# Mutating a minibinder against an ArsR family transcriptional regulator

The binder covers a largely helical surface of an ArsR family transcriptional regulator from Planctomycetota, where phenylalanines, leucines and a cysteine lie among charged residues.

Target sequence: MATQTKARPGSGKSGRAGSTKTQRSNSGNSETAIDEMFRAFSDRTRLRILNLLLRGEMCVGDLVSILEMSQPRVSQHLSCLRNSGLVVGRREGQWNHYSLAKPNSPFHRQLLKCLKLASAEMPESEQDEQRADALDHDGHCCS

Starting binder, 65 residues: NILRLRIPFSPLAIKLFAYVAAGLDPVDAKELEKQIMKAYKAGELKKGKKYTFKANGKTIEIEFD

Predicted starting complex, target first:
Amino acid sequence: MATQTKARPGSGKSGRAGSTKTQRSNSGNSETAIDEMFRAFSDRTRLRILNLLLRGEMCVGDLVSILEMSQPRVSQHLSCLRNSGLVVGRREGQWNHYSLAKPNSPFHRQLLKCLKLASAEMPESEQDEQRADALDHDGHCCS
Amino acid sequence: NILRLRIPFSPLAIKLFAYVAAGLDPVDAKELEKQIMKAYKAGELKKGKKYTFKANGKTIEIEFD
């Protein structure tokens, strides 16, 4: 029987480990920039935040209201997204605002394109959009 | 070229990776996700091991965190 297109696990051993184990452990941080960005992207709450920011810049108070999460939790997620390069922060008075960072690499652009596709399959997306629409109508927390 | 990525050991990360690796084609992404998820649910994938997949004519190497 011919082999299917089934994915195969690689060999039980990667090829010669020729780099990371023989170098200082610190060097992994710069080579893991795409790993850090993907990890920040790969969280259900952070995907909700990123999807909301497709609408434009939003303040932390509005995000808290829409997500129905405590402000410290939302702020931790925003910090993770900012540190990965996926969002940028802006202070205006006593309020912090966030927006999607301009993509700075092909991988970053790919993640942003994936965001719309991934969000379409998340059940939270419709509720989040409805709550955001309600804030547009009834008034934002930070205006 | 080879896409090398370390991803969380979770179904969400596998799904998102499949979309990225498949060039955002939903049909190819779902097929790639199905392949990886089958191995994940069967206990064939382990943290710290590298795995190779083919998608869109590219070789893709992943390692789970």
């Amino acid at each position: 029987m011919a082999t299917q297109t089934k994915a195969r696990p690689g060999s039980g051993k990667s090829g010669r480990a020729g780099s990371t184990k023989t170098q200082r452990s610190n060097s992994g941080n710069s080579e893991t920039a795409i790993d850090e960005m993907f990890r920040a992207f790969s969280d259900r709450t952070r995907l909700r935040i990123l999807n909301l920011l497709l609408r434009g810049e939003m303040c932390v108070g509005d995000l808290v209201s829409i997500l129905e999460m405590s402000q410290p939790r939302v702020s931790q997620h925003l910090s993770c997204l900012r540190n990965s390069g996926l969002v940028v922060g802006r202070r205006e008075g006593q309020w912090n605002h966030y927006s999607l960072a301009k993509p700075n690499s092909p991988f970053h652009r790919q993640l942003l394109k994936c965001l719309k596709l991934a969000s379409a399959e998340m059940p939270e997306s419709e509720q989040d959009e409805q709550r955001a629409d309600a804030l547009d109508h009834d008034g934002h927390c930070c205006s | 070229n080879i896409l090398r990525l370390r991803i969380p050991f979770s179904p969400l990360a596998i799904k998102l990776f499949a979309y990225v690796a498949a060039g955002l084609d939903p049909v190819d992404a779902k097929e790639l996700e199905k392949q990886i998820m089958k191995a994940y649910k069967a206990g064939e994938l382990k943290k710290g091991k590298k795995y190779t997949f083919k998608a869109n004519g590219k070789t893709i190497e992943i390692e789970f965190d």

The binder's first strand and the loop after it lie against target I34, D35, F38, R39 and F107. Its first helix also meets target F38 and F107, and extends over target F41 to R44, L47 and the helical face from Q110 to E121.

Binding has not been measured, and every structure and effect described here is a computed prediction. Each design is compared with the parent sequence, the best one up to that point.

## 1. L5->F, I7->M, V20->N

With L5->F, I7->M and V20->N, predicted affinity falls sharply. In the parent's first strand, L5 rests on target I34, F38 and F107, and I7 on target F38. Helix residue V20 meets target F107, Q110 and C114. The mutant cannot be placed reliably. A polar asparagine probably suits this mostly nonpolar patch poorly, though either strand mutation could also be responsible.

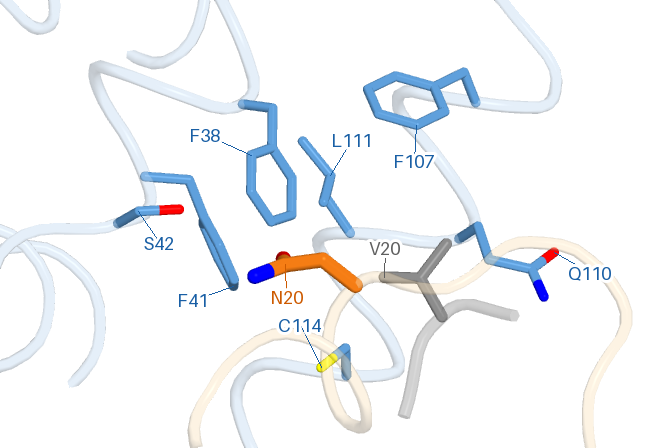
V20->N laid onto the parent pose, with the old side chain gray, the new one orange and target residues, including F107, Q110 and C114, blue. Each close-up shows one of several predicted models, with close polar atoms joined by dashes; the text counts only contacts that most of the models share.

## 2. Y19->H

Predicted affinity decreases with Y19->H in the first helix. Tyrosine lies against target C114 and L117 and hydrogen-bonds to target E121. Histidine makes only a backbone hydrogen bond with target Q110, and as the binder shifts, its L24 leaves target L117. The smaller, more polar ring seems to provide neither the packing nor the reach to the glutamate.

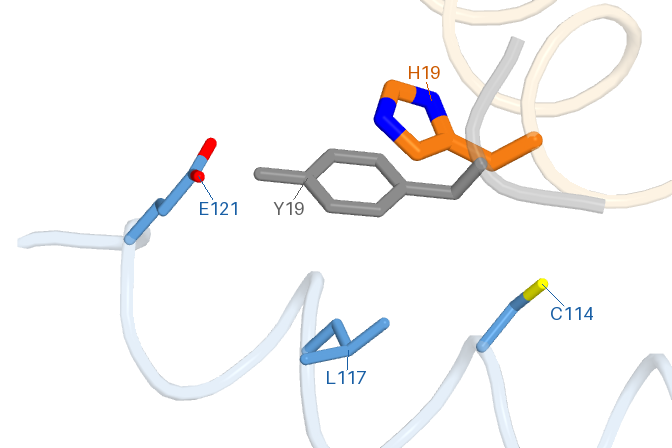
Y19->H with target C114, L117 and E121.

## 3. L5->Y, L16->F, F53->Y

This design combines L5->Y, L16->F and F53->Y, and predicted affinity falls steeply. In the parent, helix residue L16 fits among target F38, F41, S42 and L47, L5 covers its nonpolar patch, and second-strand F53 has no stable contact. No dependable pose emerges for the mutant. Aromatic rings may crowd the sites the leucines fill, but the three effects cannot be separated.

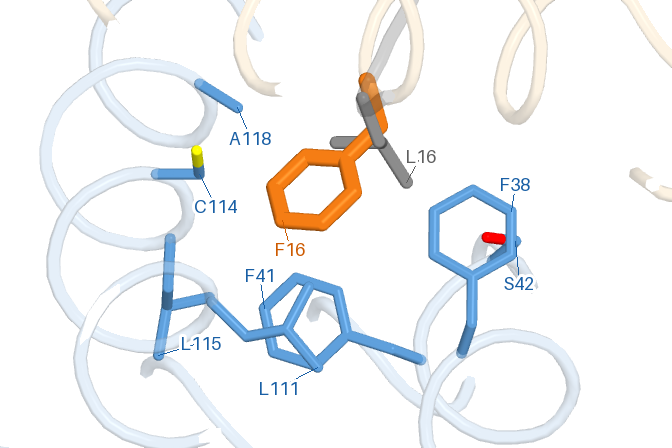
L16->F with target residues including F38, F41 and S42.

## 4. Q35->E

Q35->E, in the binder's second helix, leaves predicted affinity about level. Glutamine has no lasting target contact, and glutamate only grazes target Q4 and T5 in a shifted pose. The new charge apparently finds no useful partner, and the mutation is not kept.

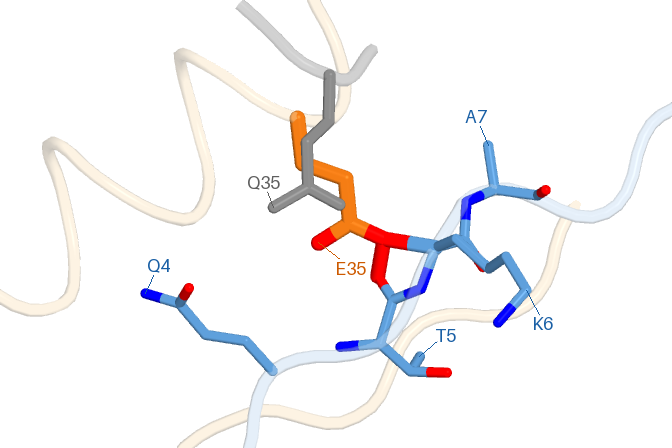
Q35->E with target Q4, T5, K6 and A7.

## 5. I7->L, F17->I, K50->H

Together, I7->L, F17->I and K50->H bring a large decrease in predicted affinity. Binder positions 7 and 17 touch target F38 both before and after, while position 50 in the second strand makes no steady contact in either form. The pose moves, but these contacts do not explain the loss.

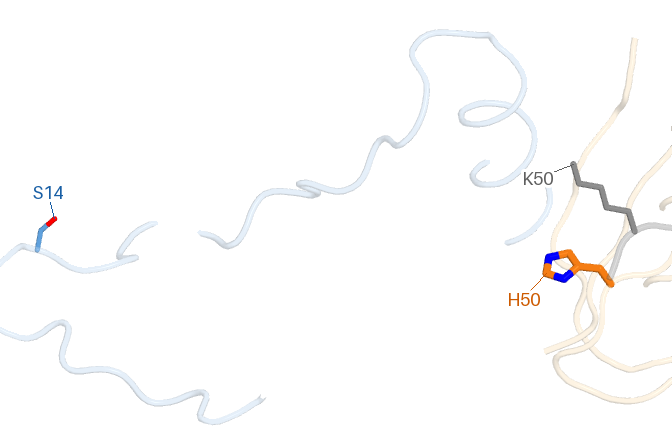
K50->H with target S14.

## 6. L3->F

With L3->F in the first strand, predicted affinity rises. Leucine has no consistent partner, whereas phenylalanine lightly touches target F107 as the binder repositions. The larger ring may extend the nonpolar interface, although so faint a contact is an uncertain explanation. L3->F enters the parent sequence.

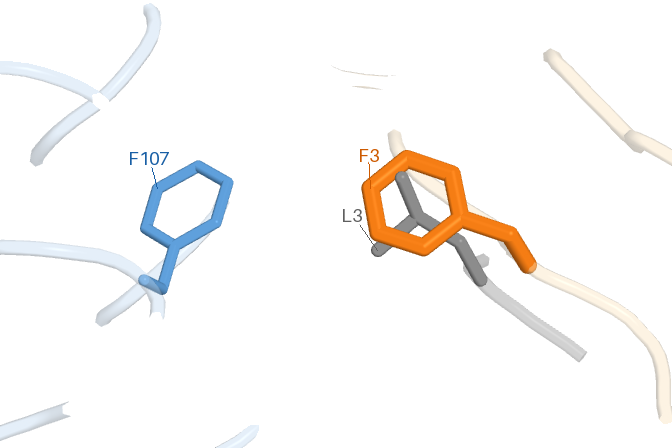
L3->F with target F107.

## 7. P8->A

Predicted affinity is essentially unchanged by P8->A, in the loop after the first strand. Proline sits against target F38, R39 and S42; alanine gives up those contacts, and the pose shifts. That packing appears to contribute little, though the parent retains proline.

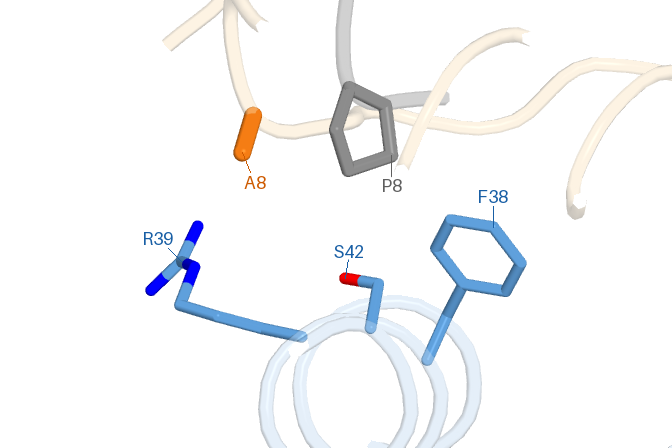
P8->A with target F38, R39 and S42.

## 8. F17->D

F17->D in the first helix makes predicted affinity fall sharply. The parent's phenylalanine lies against target F38, and the mutant has no trustworthy pose. Aspartate is costly to bury and is a poor helix former, so it may disturb both the interface and the binder's own fold.

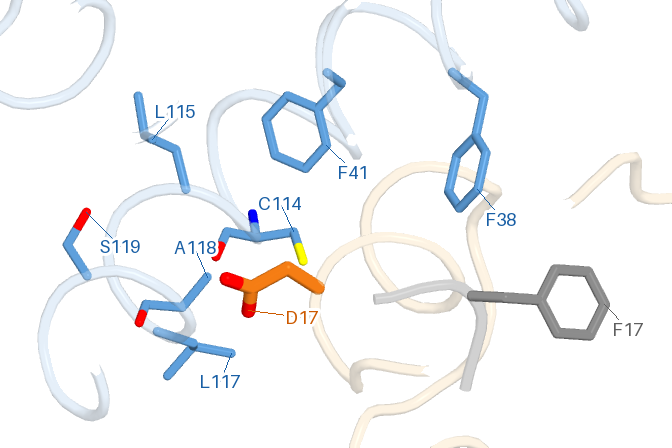
F17->D laid onto the parent pose, with target residues including F38, F41 and C114.

## 9. L5->W, F17->Q, L24->F

When L5->W, F17->Q and L24->F are combined, predicted affinity decreases greatly. In the parent, L5 touches target I34, D35, F38 and F107, F17 touches target F38, and helix residue L24 meets target Q110, K113 and C114. The mutant's placement is too uncertain to assign contacts. Added bulk at positions 5 and 24 and polarity at 17 are all plausible causes.

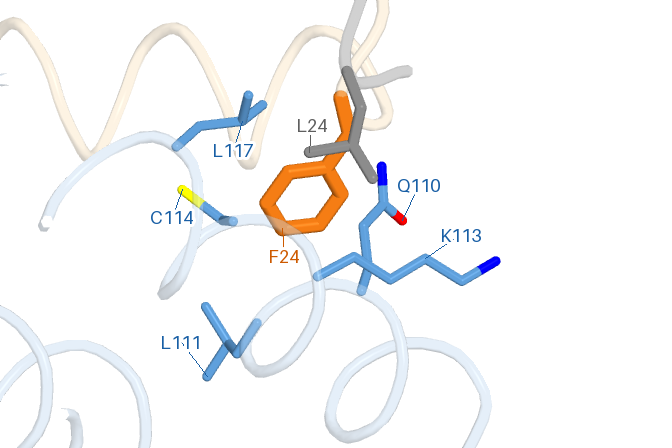
L24->F laid onto the parent pose, with target residues including Q110, K113 and C114.

## 10. Y19->L, A55->V, I60->F

This design carries Y19->L, A55->V and I60->F, and predicted affinity increases. The tyrosine, which in this parent rests on target L117, gives way to a leucine against target C114. In the shifted pose, binder V20 gains target L111, while binder L24 loses target K113 and C114.

Positions 55 and 60, in the second and third strands, have no steady target contact before or after. Leucine may seat the helix better, or the larger strand residues may firm up the fold; no single mutation can be credited. All three are carried forward.

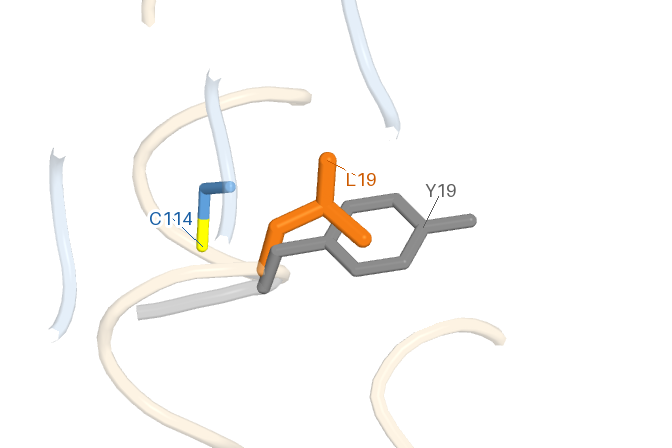
Y19->L with target C114, the old binder laid onto the new pose.

## 11. A13->M

Predicted affinity falls steeply with A13->M in the first helix. Alanine just brushes target F38 and S42, whereas methionine presses on target S42 and D43. The shifted helix gains packing against target K113, L117 and E121, but binder L5 leaves target I34 and D35, and binder R6 loses its backbone hydrogen bond to target D35. The longer side chain seems to act as a wedge, prying the strand away at a cost the new contacts do not repay.

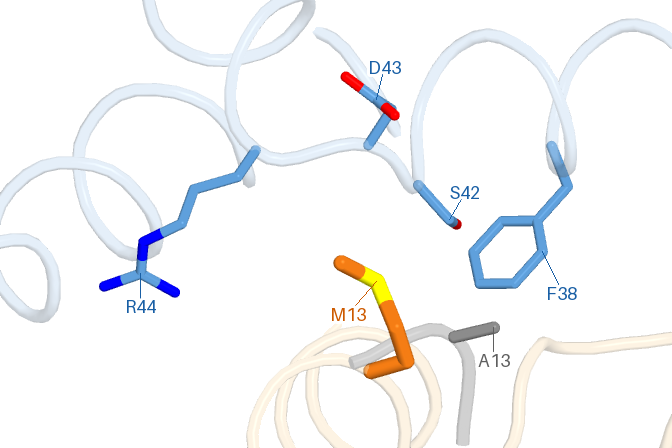
A13->M with target F38, S42, D43 and R44.

## 12. K15->L, A39->R, D65->E

The binder mutations K15->L, A39->R and D65->E produce a large fall in predicted affinity. The parent has salt bridges from helix residue K15 to target E121 and from terminal D65 to target R39; its A39, in the second helix, has no stable contact. No reliable pose is found for the mutant. Leucine cannot form the lysine's bridge, which is one possible cause, but the other mutations may contribute.

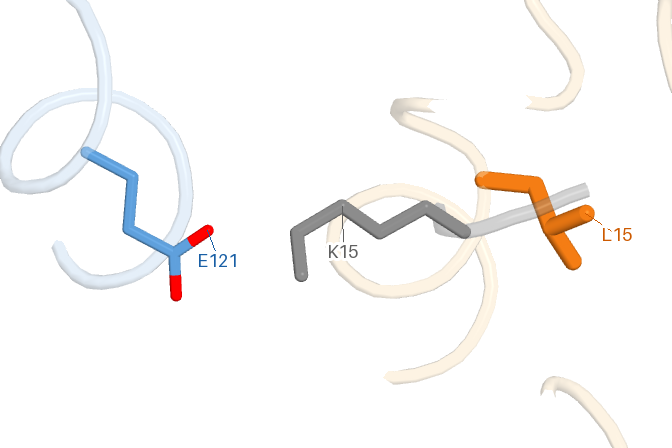
K15->L laid onto the parent pose, with target E121.

## 13. I2->L

With I2->L in the binder's N-terminal loop, predicted affinity holds about steady. Neither side chain has a persistent target contact. As the pose adjusts, binder P8 trades target R39 for S42, and binder F17 leaves target F38. This conservative exchange is not kept.

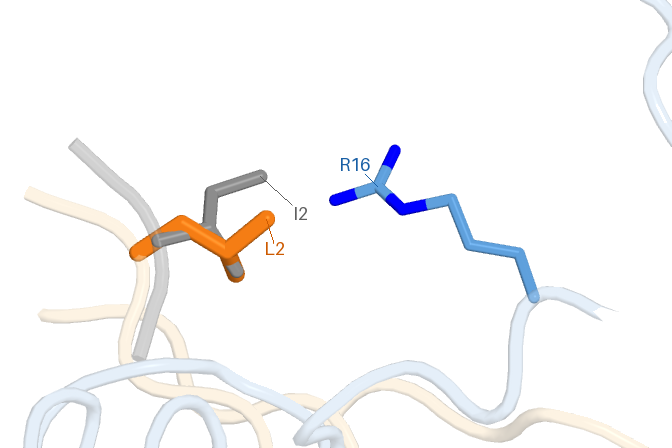
I2->L with target R16.

## 14. I2->P

Predicted affinity rises with I2->P. Proline likewise has no steady hold on the target. Binder P8 gains target S42 and binder F17 leaves target F38, but both shifts also accompany I2->L, so they do not explain the gain. Proline may instead restrain the backbone just before the first strand. It joins the parent sequence.

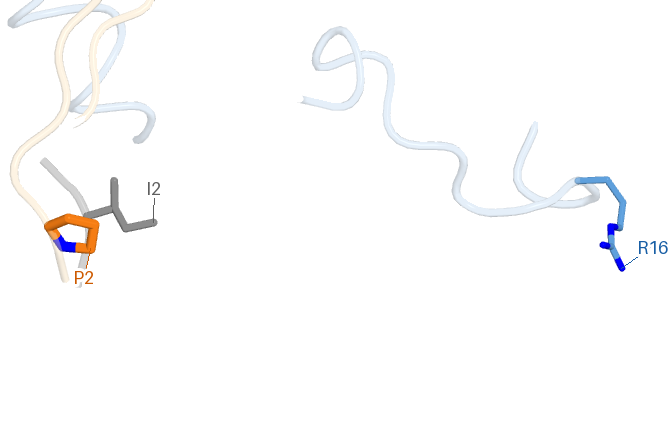
I2->P with target R16.

## 15. K54->T

K54->T in the second strand makes no appreciable difference to predicted affinity. Lysine only skims target M1, and threonine has no regular contact. This touch at the target's terminus looks dispensable, and the parent sequence stands.

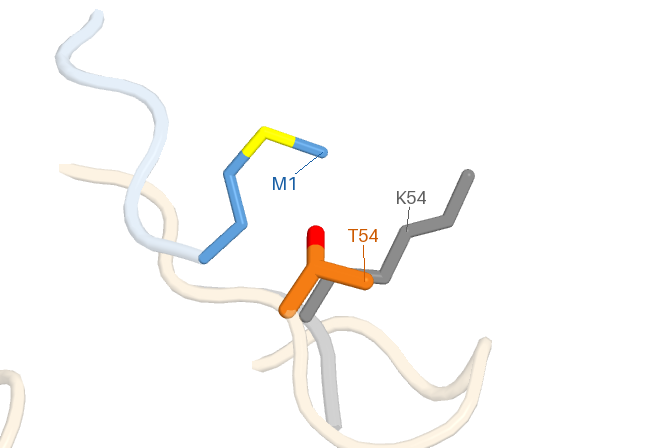
K54->T with target M1.

## 16. G23->A, V27->A, Y51->R

After G23->A, V27->A and Y51->R, predicted affinity decreases sharply. Helix position 23 grazes target Q110 either way, loop position 27 has no steady contact, and second-strand position 51 loses a light touch on target T5. The binder shifts, its L19 gaining target A118 and its V20 losing packing against target Q110. These modest changes do not readily explain the loss, which may arise within the binder's fold.

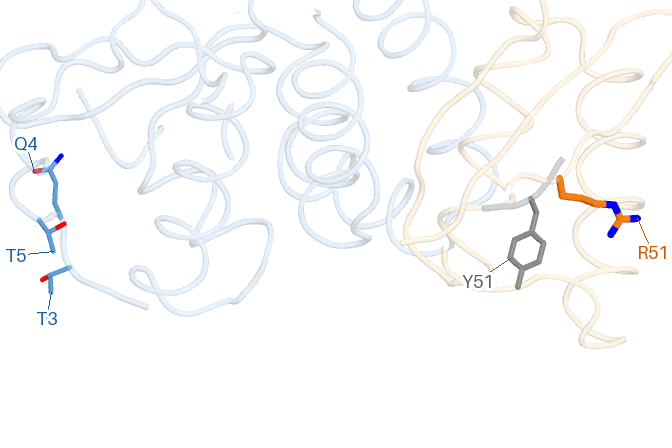
Y51->R with target T3, Q4 and T5.

## 17. I7->T

Predicted affinity stays much the same with I7->T. Both side chains lie on target F38, perhaps because threonine preserves the branched shape that suits a strand. In the adjusted pose, binder F17 regains target F38 and binder F3 loses target F107. The parent keeps isoleucine.

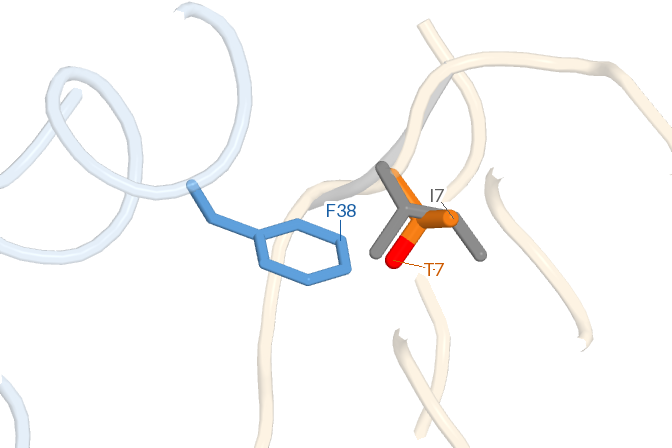
I7->T with target F38, the old binder laid onto the new pose.

## 18. L19->R

L19->R leaves predicted affinity roughly unchanged. Leucine's packing against target C114 is replaced by a salt bridge to target E121, while binder F17 regains target F38 and binder P8 loses target S42. Charge pairing seems to compensate for the lost packing, whereas histidine in design 2 supplies neither. Leucine is retained.

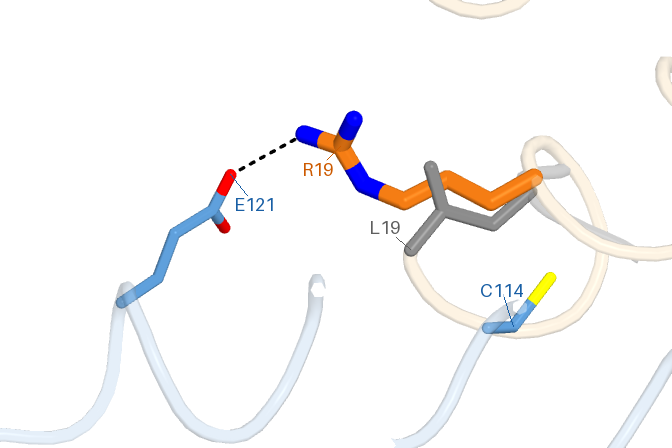
L19->R with target C114 and E121.

## The final design and what this target wants

The best sequence is design 14, which carries I2->P, L3->F, Y19->L, A55->V and I60->F. Its predicted affinity is far above that of the starting binder, and its interface is modelled with confidence.

Final binder: NPFRLRIPFSPLAIKLFALVAAGLDPVDAKELEKQIMKAYKAGELKKGKKYTFKVNGKTFEIEFD

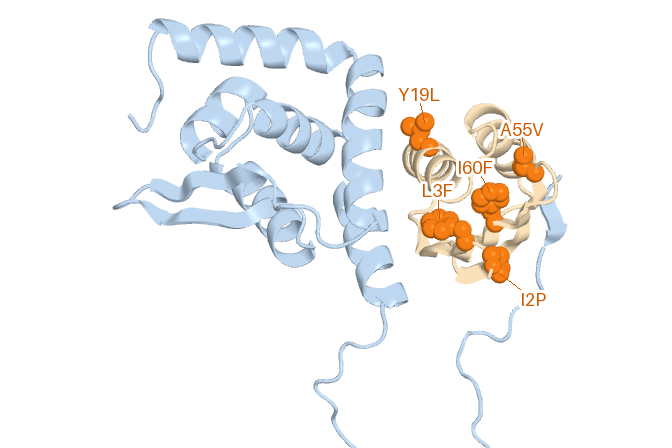
The final complex, with the target pale blue, the binder pale orange and side chains that differ from the start as orange spheres.

The predictions favor a nonpolar center of moderately sized side chains. Binder L5, I7 and L16 gather around target F38, binder L12 covers target D43, R44 and L47, and binder V20 meets target F107, Q110, L111 and C114. Around this center, the best design retains the backbone hydrogen bond from R6 to target D35 and salt bridges from K15 to target E121 and D65 to target R39, although none of these three binder residues is mutated alone.

On the binder, the predictions also favor proline at 2, phenylalanine at 3 beside target F107, and a small residue at 13. Position 19 accepts either leucine against target C114 or arginine reaching target E121, while 7 tolerates threonine and 8 alanine. They disfavor methionine at 13, aspartate at 17 and histidine at 19. Aromatic residues at 5 or 16 and asparagine at 20 also look risky, but that evidence comes only from combined mutations.